Student: The target is the archaeal small ribosomal subunit protein eS24: MEIEVVSERNNPLLRRVELRIRVEHKGKKTPTRDEVREAIAKIKKVQKDRVIVDYLHSEFGWGVSRGYVKIYDTKKDALEIEEEHILIRNGLIEKKEG

The starting antibody Fv is: VH: QVQLVQSGAEVKKPGSSVKVSCKASGGSINRSLLSWVRQAPGQGLEWMGWIIPKRGKPNYAQKFQGRVIITADESSNTAYMELNSLKSEDTAVYYCAKAPDYDPKDRYYDGYLYLEIWGQGTMVTVSS VL: DIVLTQTPLSLPVSLGDQASISCRSSQSLDEYDEDELLHWYLQKPGQSPKLLIYKVSNRASGVPDRFSGSGSGTDFTLKISRVEAEDLGVYFCSQEDNNPRLTFGAGTKLELK

Folding the sequences together gives this model.
Amino acid sequence: MEIEVVSERNNPLLRRVELRIRVEHKGKKTPTRDEVREAIAKIKKVQKDRVIVDYLHSEFGWGVSRGYVKIYDTKKDALEIEEEHILIRNGLIEKKEG
Amino acid sequence: QVQLVQSGAEVKKPGSSVKVSCKASGGSINRSLLSWVRQAPGQGLEWMGWIIPKRGKPNYAQKFQGRVIITADESSNTAYMELNSLKSEDTAVYYCAKAPDYDPKDRYYDGYLYLEIWGQGTMVTVSS
Amino acid sequence: DIVLTQTPLSLPVSLGDQASISCRSSQSLDEYDEDELLHWYLQKPGQSPKLLIYKVSNRASGVPDRFSGSGSGTDFTLKISRVEAEDLGVYFCSQEDNNPRLTFGAGTKLELK
């Protein structure tokens, strides 16, 4: 898969950088959040546990997706600031058994 | 309610410096972002820079880079803007203003810089 | 840098009129599901500016519902459905970029005919 960072916005009050991304995955299904987190962590040279995928949506059917990615200053900042359901979907915390 | 109270009017000569204070009451500046904005007589608003007092690192408008120093003192709940090498064109009202306080428990908190609360303004006159 | 152009620079009205103020940005603020960070302030004579509208269309606390904001991309509008005496003053649009840094339009003076 190939990732293009379409925009990058600094949010100092929320202690994060906010990315809009375009993911090209020609002939394959939409990548998982974890795959995108690993790729972005490599591109930005940051620890993977600082990288949160908010959403990842298909665009024009197969082959292209758009995403919203947050890179917090630290994992602690992500855990403090980010919504619980987003943290669960990104594997930073576990959903309570129920 | 948070209120921002600024220091009094100043008359300065060209080439000198001015330091304007902005004291918060009714709340702490520690989770605030404070901006400095000026307005020359009969003119519009011009952003100068911001600071997050807890983090201590300011961000300056390019026009003022090298001439403006923005600081904050958490213990006195006060922010400061210092403008050096004053010229007659620096005659203006100087405002401090703050964005909404950081609140991680408010799901609608967006961290953006719309200036919610403004100080009363400080007139700085630069004349020979 | 993004430049905001307000029109008109002066808007004479009678009380009770509908008023419309335009703000045009030099670059589109509408990017791929991003919030459009265009804000409006009112400065009454002799007073500090006050926040009126944030993020295009959200009224600040205490702002009457006769004020509405709209627009997208490069074109944004502030409307006042029925101008009252307390609405007179200078209206500024403002935006924040991705750094973030702030810029302001030149202002639109709402004044009596």
């Amino acid at each position: 898969m190939e990732i293009e960072v379409v925009s990058e916005r600094n949010n100092p009050l929320l202690r994060r950088v906010e990315l809009r991304i375009r993911v090209e995955h020609k002939g394959k299904k939409t990548p998982t959040r974890d795959e995108v987190r690993e790729a972005i962590a490599k591109i930005k040279k940051v620890q993977k546990d600082r990288v949160i995928v908010d959403y990842l949506h298909s665009e024009f059917g197969w082959g292209v997706s758009r995403g919203y990615v947050k890179i917090y200053d630290t994992k602690k900042d992500a855990l403090e600031i980010e919504e619980e359901h987003i943290l669960i979907r990104n594997g930073l915390i576990e959903k309570k058994e129920g | 309610q948070v209120q921002l109270v600024q220091s009094g009017a100043e008359v300065k000569k060209p080439g000198s410096s001015v330091k304007v204070s902005c004291k918060a009451s009714g709340g702490s500046i520690n989770r605030s972002l404070l901006s400095w904005v000026r307005q020359a007589p009969g003119q519009g608003l011009e952003w100068m820079g911001w600071i997050i007092p807890k983090r201590g690192k300011p961000n300056y408008a390019q026009k003022f880079q090298g001439r403006v120093i923005i600081t904050a003192d958490e213990s006195s709940n006060t922010a400061y803007m210092e403008l050096n090498s004053l010229k007659s064109e620096d005659t203006a009202v100087y405002y401090c203003a703050k964005a909404p306080d950081y609140d991680p428990k408010d799901r609608y908190y967006d961290g953006y810089l719309y200036l919610e609360i403004w100080g009363q303004g400080t007139m700085v006159t630069v004349s020979s | 840098d993004i430049v905001l152009t307000q029109t008109p620079l002066s808007l004479p009205v009678s009380l009770g009129d509908q008023a419309s103020i335009s703000c045009r940005s030099s670059q589109s603020l509408d990017e791929y599901d991003e919030d459009e960070l265009l804000h409006w302030y009112l400065q009454k004579p002799g007073q500090s500016p006050k926040l009126l509208i944030y993020k295009v269309s959200n009224r600040a606390s205490g702002v009457p519902d006769r004020f509405s904001g709209s627009g997208s991309g490069t074109d944004f509008t502030l409307k006042i459905s029925r101008v009252e005496a307390e609405d007179l003053g200078v209206y500024f649009c403002s935006q924040e970029d991705n750094n973030p840094r702030l810029t302001f339009g030149a202002g639109t003076k709402l004044e009596l005919k």

Tutor: All the structures and binding outcomes here are computed predictions, not measurements.

Student: Numbering sequentially along the heavy chain (HC) and light chain (LC), what does HC A99L with LC E34Q do?

Tutor: It makes no clear predicted difference, so the starting design stays the parent. HC 99 only grazes target L13 either way. LC Q34 gives up the glutamate's hydrogen bond to target S7 and salt bridge to target R9, but LC E96 now pairs with that arginine, which may compensate.

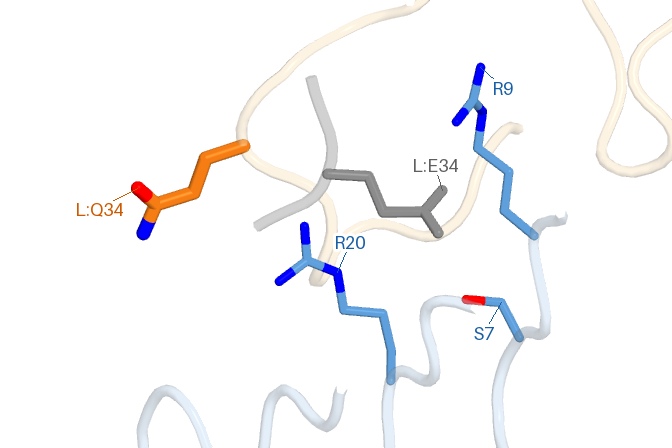
LC E34Q is shown near target S7, R9 and R20, with the old side chain gray, the new one orange and target residues blue. In every panel, a dashed line is a polar contact in that particular model; a bond that most other predictions lack is treated as absent in the text.

Student: What about HC R55Y/Y109N with LC L37R?

Tutor: That is a predicted gain, and it becomes the parent. HC R55 pairs with target D73 but sits against the like-charged target R15. Tyrosine trades that arrangement for a hydrogen bond to R15, plausibly relieving repulsion. HC N109 loses the contact with target L14, while LC R37 lies against target R9 despite their shared charge. No single mutation can take the credit.

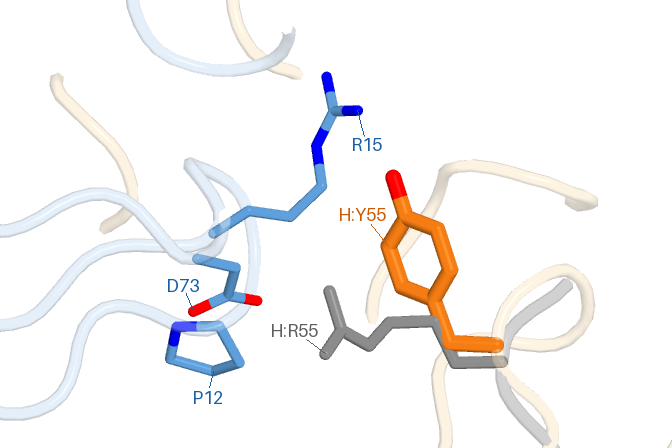
HC R55Y is shown with target P12, R15 and D73.

Student: How does HC L33M with LC R37S fare?

Tutor: It is expected to hurt, and is dropped. Methionine touches target P12 instead of L13, and the short serine has no lasting contact with target R9. Either loss of packing could matter.

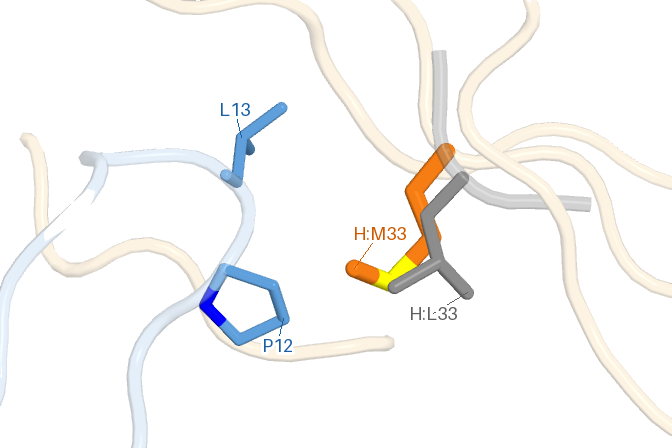
HC L33M is shown beside target P12 and L13.

Student: And HC L33Y/Y108K?

Tutor: This pair is expected to help, and both carry forward. HC Y33 keeps the packing against target L13 and adds a hydrogen bond to its backbone, while HC Y102 gains contact with target L13 and I81. HC 108 has no stable contact before or after, so the tyrosine is the likelier explanation, though it is not tested alone.

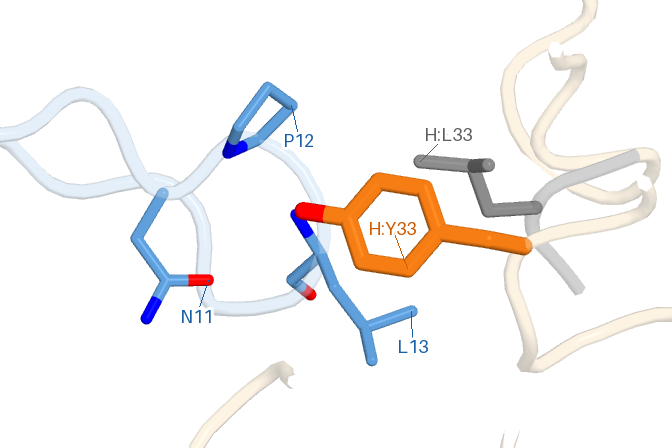
HC L33Y is shown with target N11, P12 and L13.

Student: What happens with HC Y33F and LC R37F/P100H?

Tutor: A large predicted loss, so the parent stays. Without the hydroxyl, HC F33 loses the hydrogen bond to target L13. LC F37 still rests against target R9, while LC H100 exchanges proline's packing on target N10 and P12 for hydrogen bonds to R9 and the N10 backbone. Those new bonds apparently cannot replace the original fit.

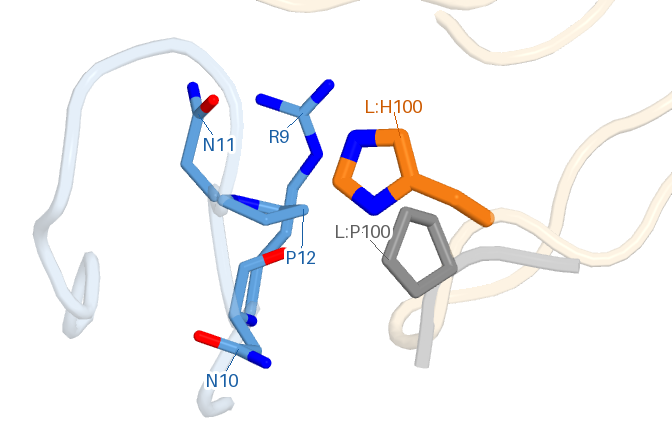
LC P100H is shown along target R9 to P12.

Student: What does LC Y32F do alone?

Tutor: The prediction is essentially unchanged, and tyrosine stays. Both rings lie against target V6, R20 and R66, suggesting that the hydroxyl adds little here.

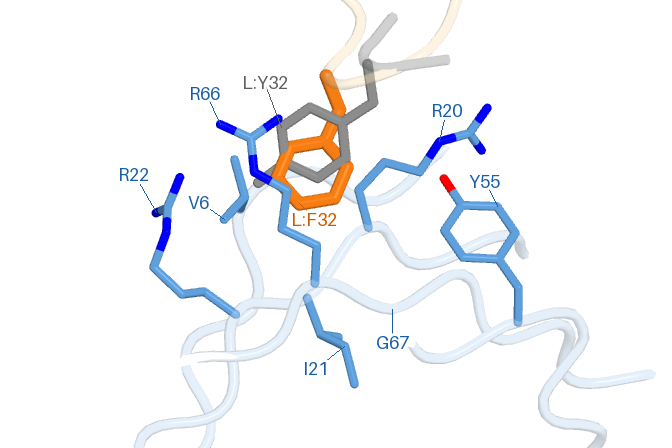
LC Y32F is shown among target residues including V6, R20, Y55 and R66.

Student: How about HC Y55W/Y102D?

Tutor: It comes out level with the parent and is not kept. Tryptophan maintains contact with target R15 and hydrogen-bonds to the target L13 backbone. Aspartate touches target L13 but loses L14 and I81. New contacts from HC W55 and HC R107 may offset that lost hydrophobic packing.

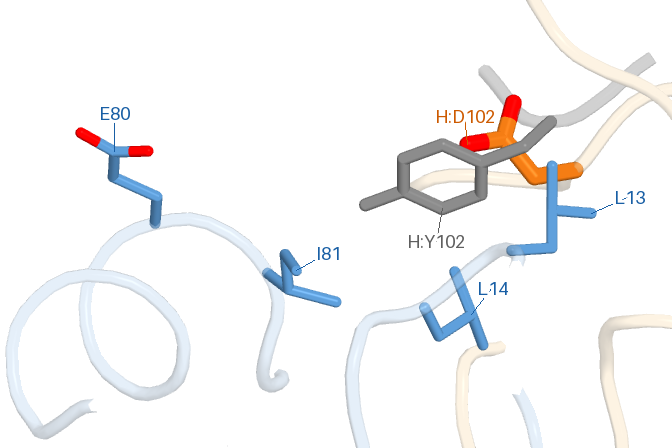
HC Y102D is shown with target L13, L14, E80 and I81.

Student: And HC Y102F by itself?

Tutor: Predicted binding is about the same, so the parent stands. Phenylalanine covers the same hydrophobic patch of target L13, L14 and I81, so this hydroxyl also looks dispensable.

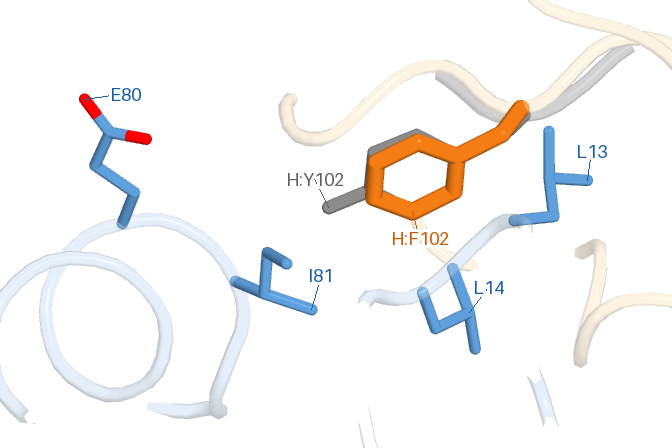
HC Y102F is shown beside target L13, L14, E80 and I81.

Student: What comes of HC G111N/Y112F?

Tutor: A predicted loss, and neither is kept. HC N111 touches target N11 but lacks glycine's backbone hydrogen bond to target R9, and neighboring HC D110 loses its backbone bond to N11. A side chain here may disturb the loop's close approach. HC F112 also loses a marginal contact with target R9, so the blame may be shared.

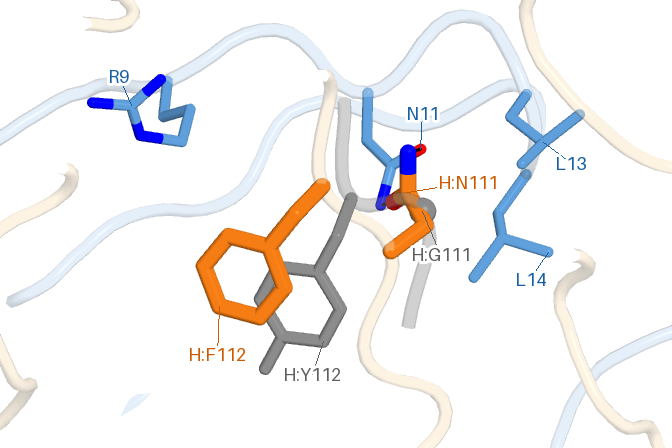
HC G111N/Y112F is shown with target R9, N11, L13 and L14.

Student: What about HC Y55R/G111H with LC N98Q?

Tutor: This variant is expected to hurt badly and is set aside. HC R55 again puts positive charge beside target R15. HC H111 hydrogen-bonds to target N11, but the loop's backbone bonds to target R9 and N11 disappear. The longer LC Q98 loses the hydrogen bond to the target E8 backbone. Any of these could contribute.

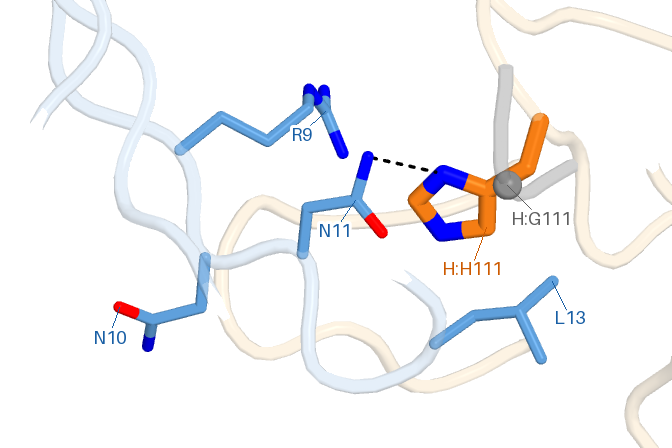
HC G111H is shown with target R9, N10, N11 and L13.

Student: And HC Y33R/I52V/G111S?

Tutor: The predicted loss is large, and the parent stays. No reliable pose emerges, so new contacts cannot explain it. In the parent, HC Y33 and I52 together cover target P12 and L13, and HC G111 bonds to target R9, so the mutations may disturb several supports at once.

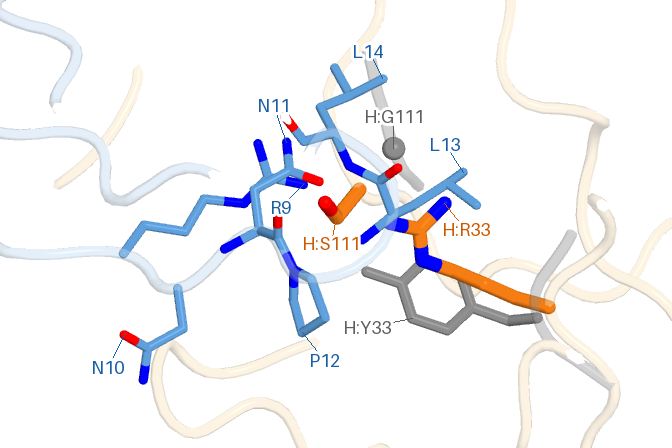
HC Y33R/G111S is shown near target R9 to L14, with the variant laid onto the parent's pose.

Student: How does HC Y55E/Y102M with LC P100Y do?

Tutor: It is expected to hurt greatly and is discarded. The parent's residues touch target R15, the L13 patch and P12, respectively, but the variant's placement is too uncertain to say what replaces those contacts.

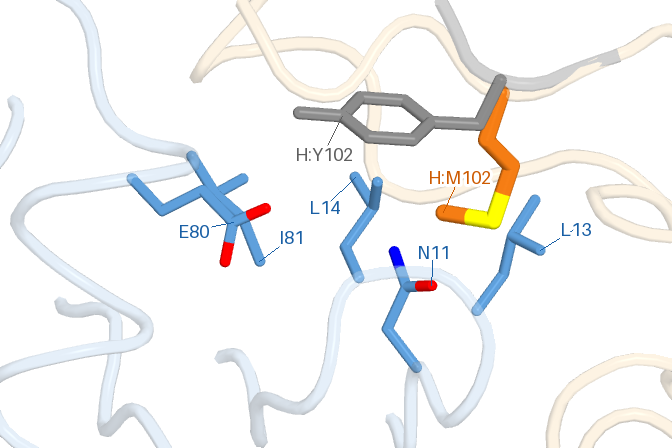
HC Y102M is shown near target L13, L14 and I81, with the variant superimposed on the parent's pose.

Student: What about HC Y33N with LC E34Q/P100I?

Tutor: That brings a large predicted loss, leaving the parent in place. The small HC N33 hardly reaches target L13, and LC I100 moves away from target P12. The pose shifts, and HC W50 and I52 lose P12 too. A new hydrogen bond from LC Q34 to target R20 apparently cannot compensate.

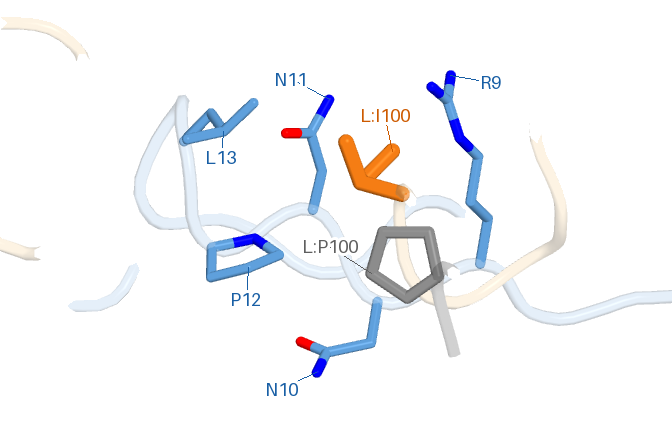
LC P100I is shown along target R9 to L13.

Student: What does LC E34G do?

Tutor: It gives a predicted gain and becomes the parent. Both residues merely brush target R20, so direct contact does not explain it. Elsewhere, LC E31 gains a hydrogen bond to target S7, and LC E96 a salt bridge with target R9. Glycine may let this acidic loop settle differently.

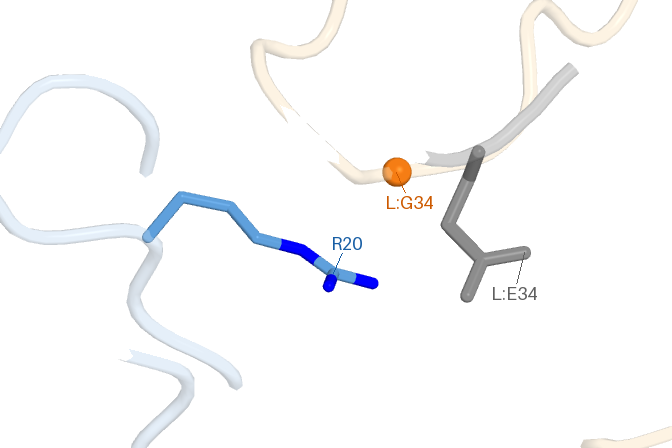
LC E34G is shown near target R20, with the earlier binder laid onto the variant's pose.

Student: And HC Y33H with LC Y32I/R37F?

Tutor: A large loss is predicted, so it is not adopted. HC H33 still touches target L13 and LC F37 target R9, but LC I32 retains only target R20, losing V6 and R66. Target R9 also loses its bonds to the HC D110 and G111 backbones and to LC E96. The individual effects cannot be separated.

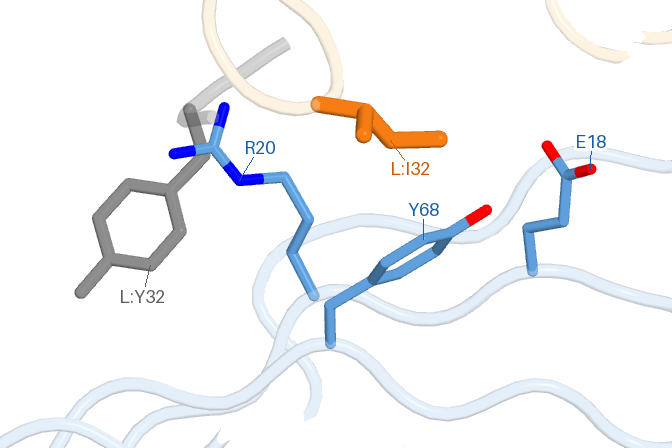
LC Y32I is shown near target E18, R20 and Y68, with the earlier binder laid onto the variant's pose.

Student: Which design is best overall?

Tutor: The one carrying HC L33Y/R55Y/Y108K/Y109N and LC E34G/L37R, a large predicted gain over the start, with a confidently modelled interface: VH: QVQLVQSGAEVKKPGSSVKVSCKASGGSINRSYLSWVRQAPGQGLEWMGWIIPKYGKPNYAQKFQGRVIITADESSNTAYMELNSLKSEDTAVYYCAKAPDYDPKDRKNDGYLYLEIWGQGTMVTVSS VL: DIVLTQTPLSLPVSLGDQASISCRSSQSLDEYDGDERLHWYLQKPGQSPKLLIYKVSNRASGVPDRFSGSGSGTDFTLKISRVEAEDLGVYFCSQEDNNPRLTFGAGTKLELK

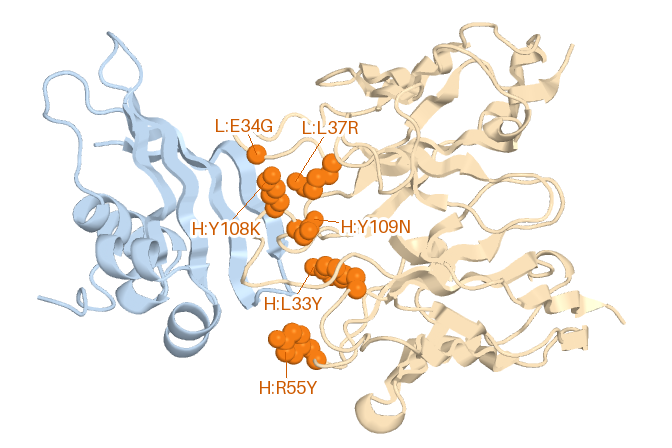
The whole final complex is shown with the target pale blue, the binder pale orange and side chains that differ from the start as orange spheres.

Student: So what does this target want from a binder?

Tutor: The predictions favor hydrophobic and aromatic cover over target P12, L13 and L14, supplied by HC Y33, W50, I52 and Y102 and by LC P100. Phenylalanine serves equally at HC 102. Beside target R15, they lean toward an uncharged aromatic at HC 55.

Along target E8 to N11, they favor hydrogen bonds, largely through the backbones of HC D110 and G111 and LC N98 and N99. Target R9 also pairs with LC E96 and rests against LC R37. Nearby, the preferred arrangement has tyrosine or phenylalanine at LC 32, LC D33 paired with target R66, and glycine at LC 34.

They argue against replacing HC Y33, HC G111, LC R37 or LC P100. Every variant doing so is a predicted loss, although each carries other mutations too.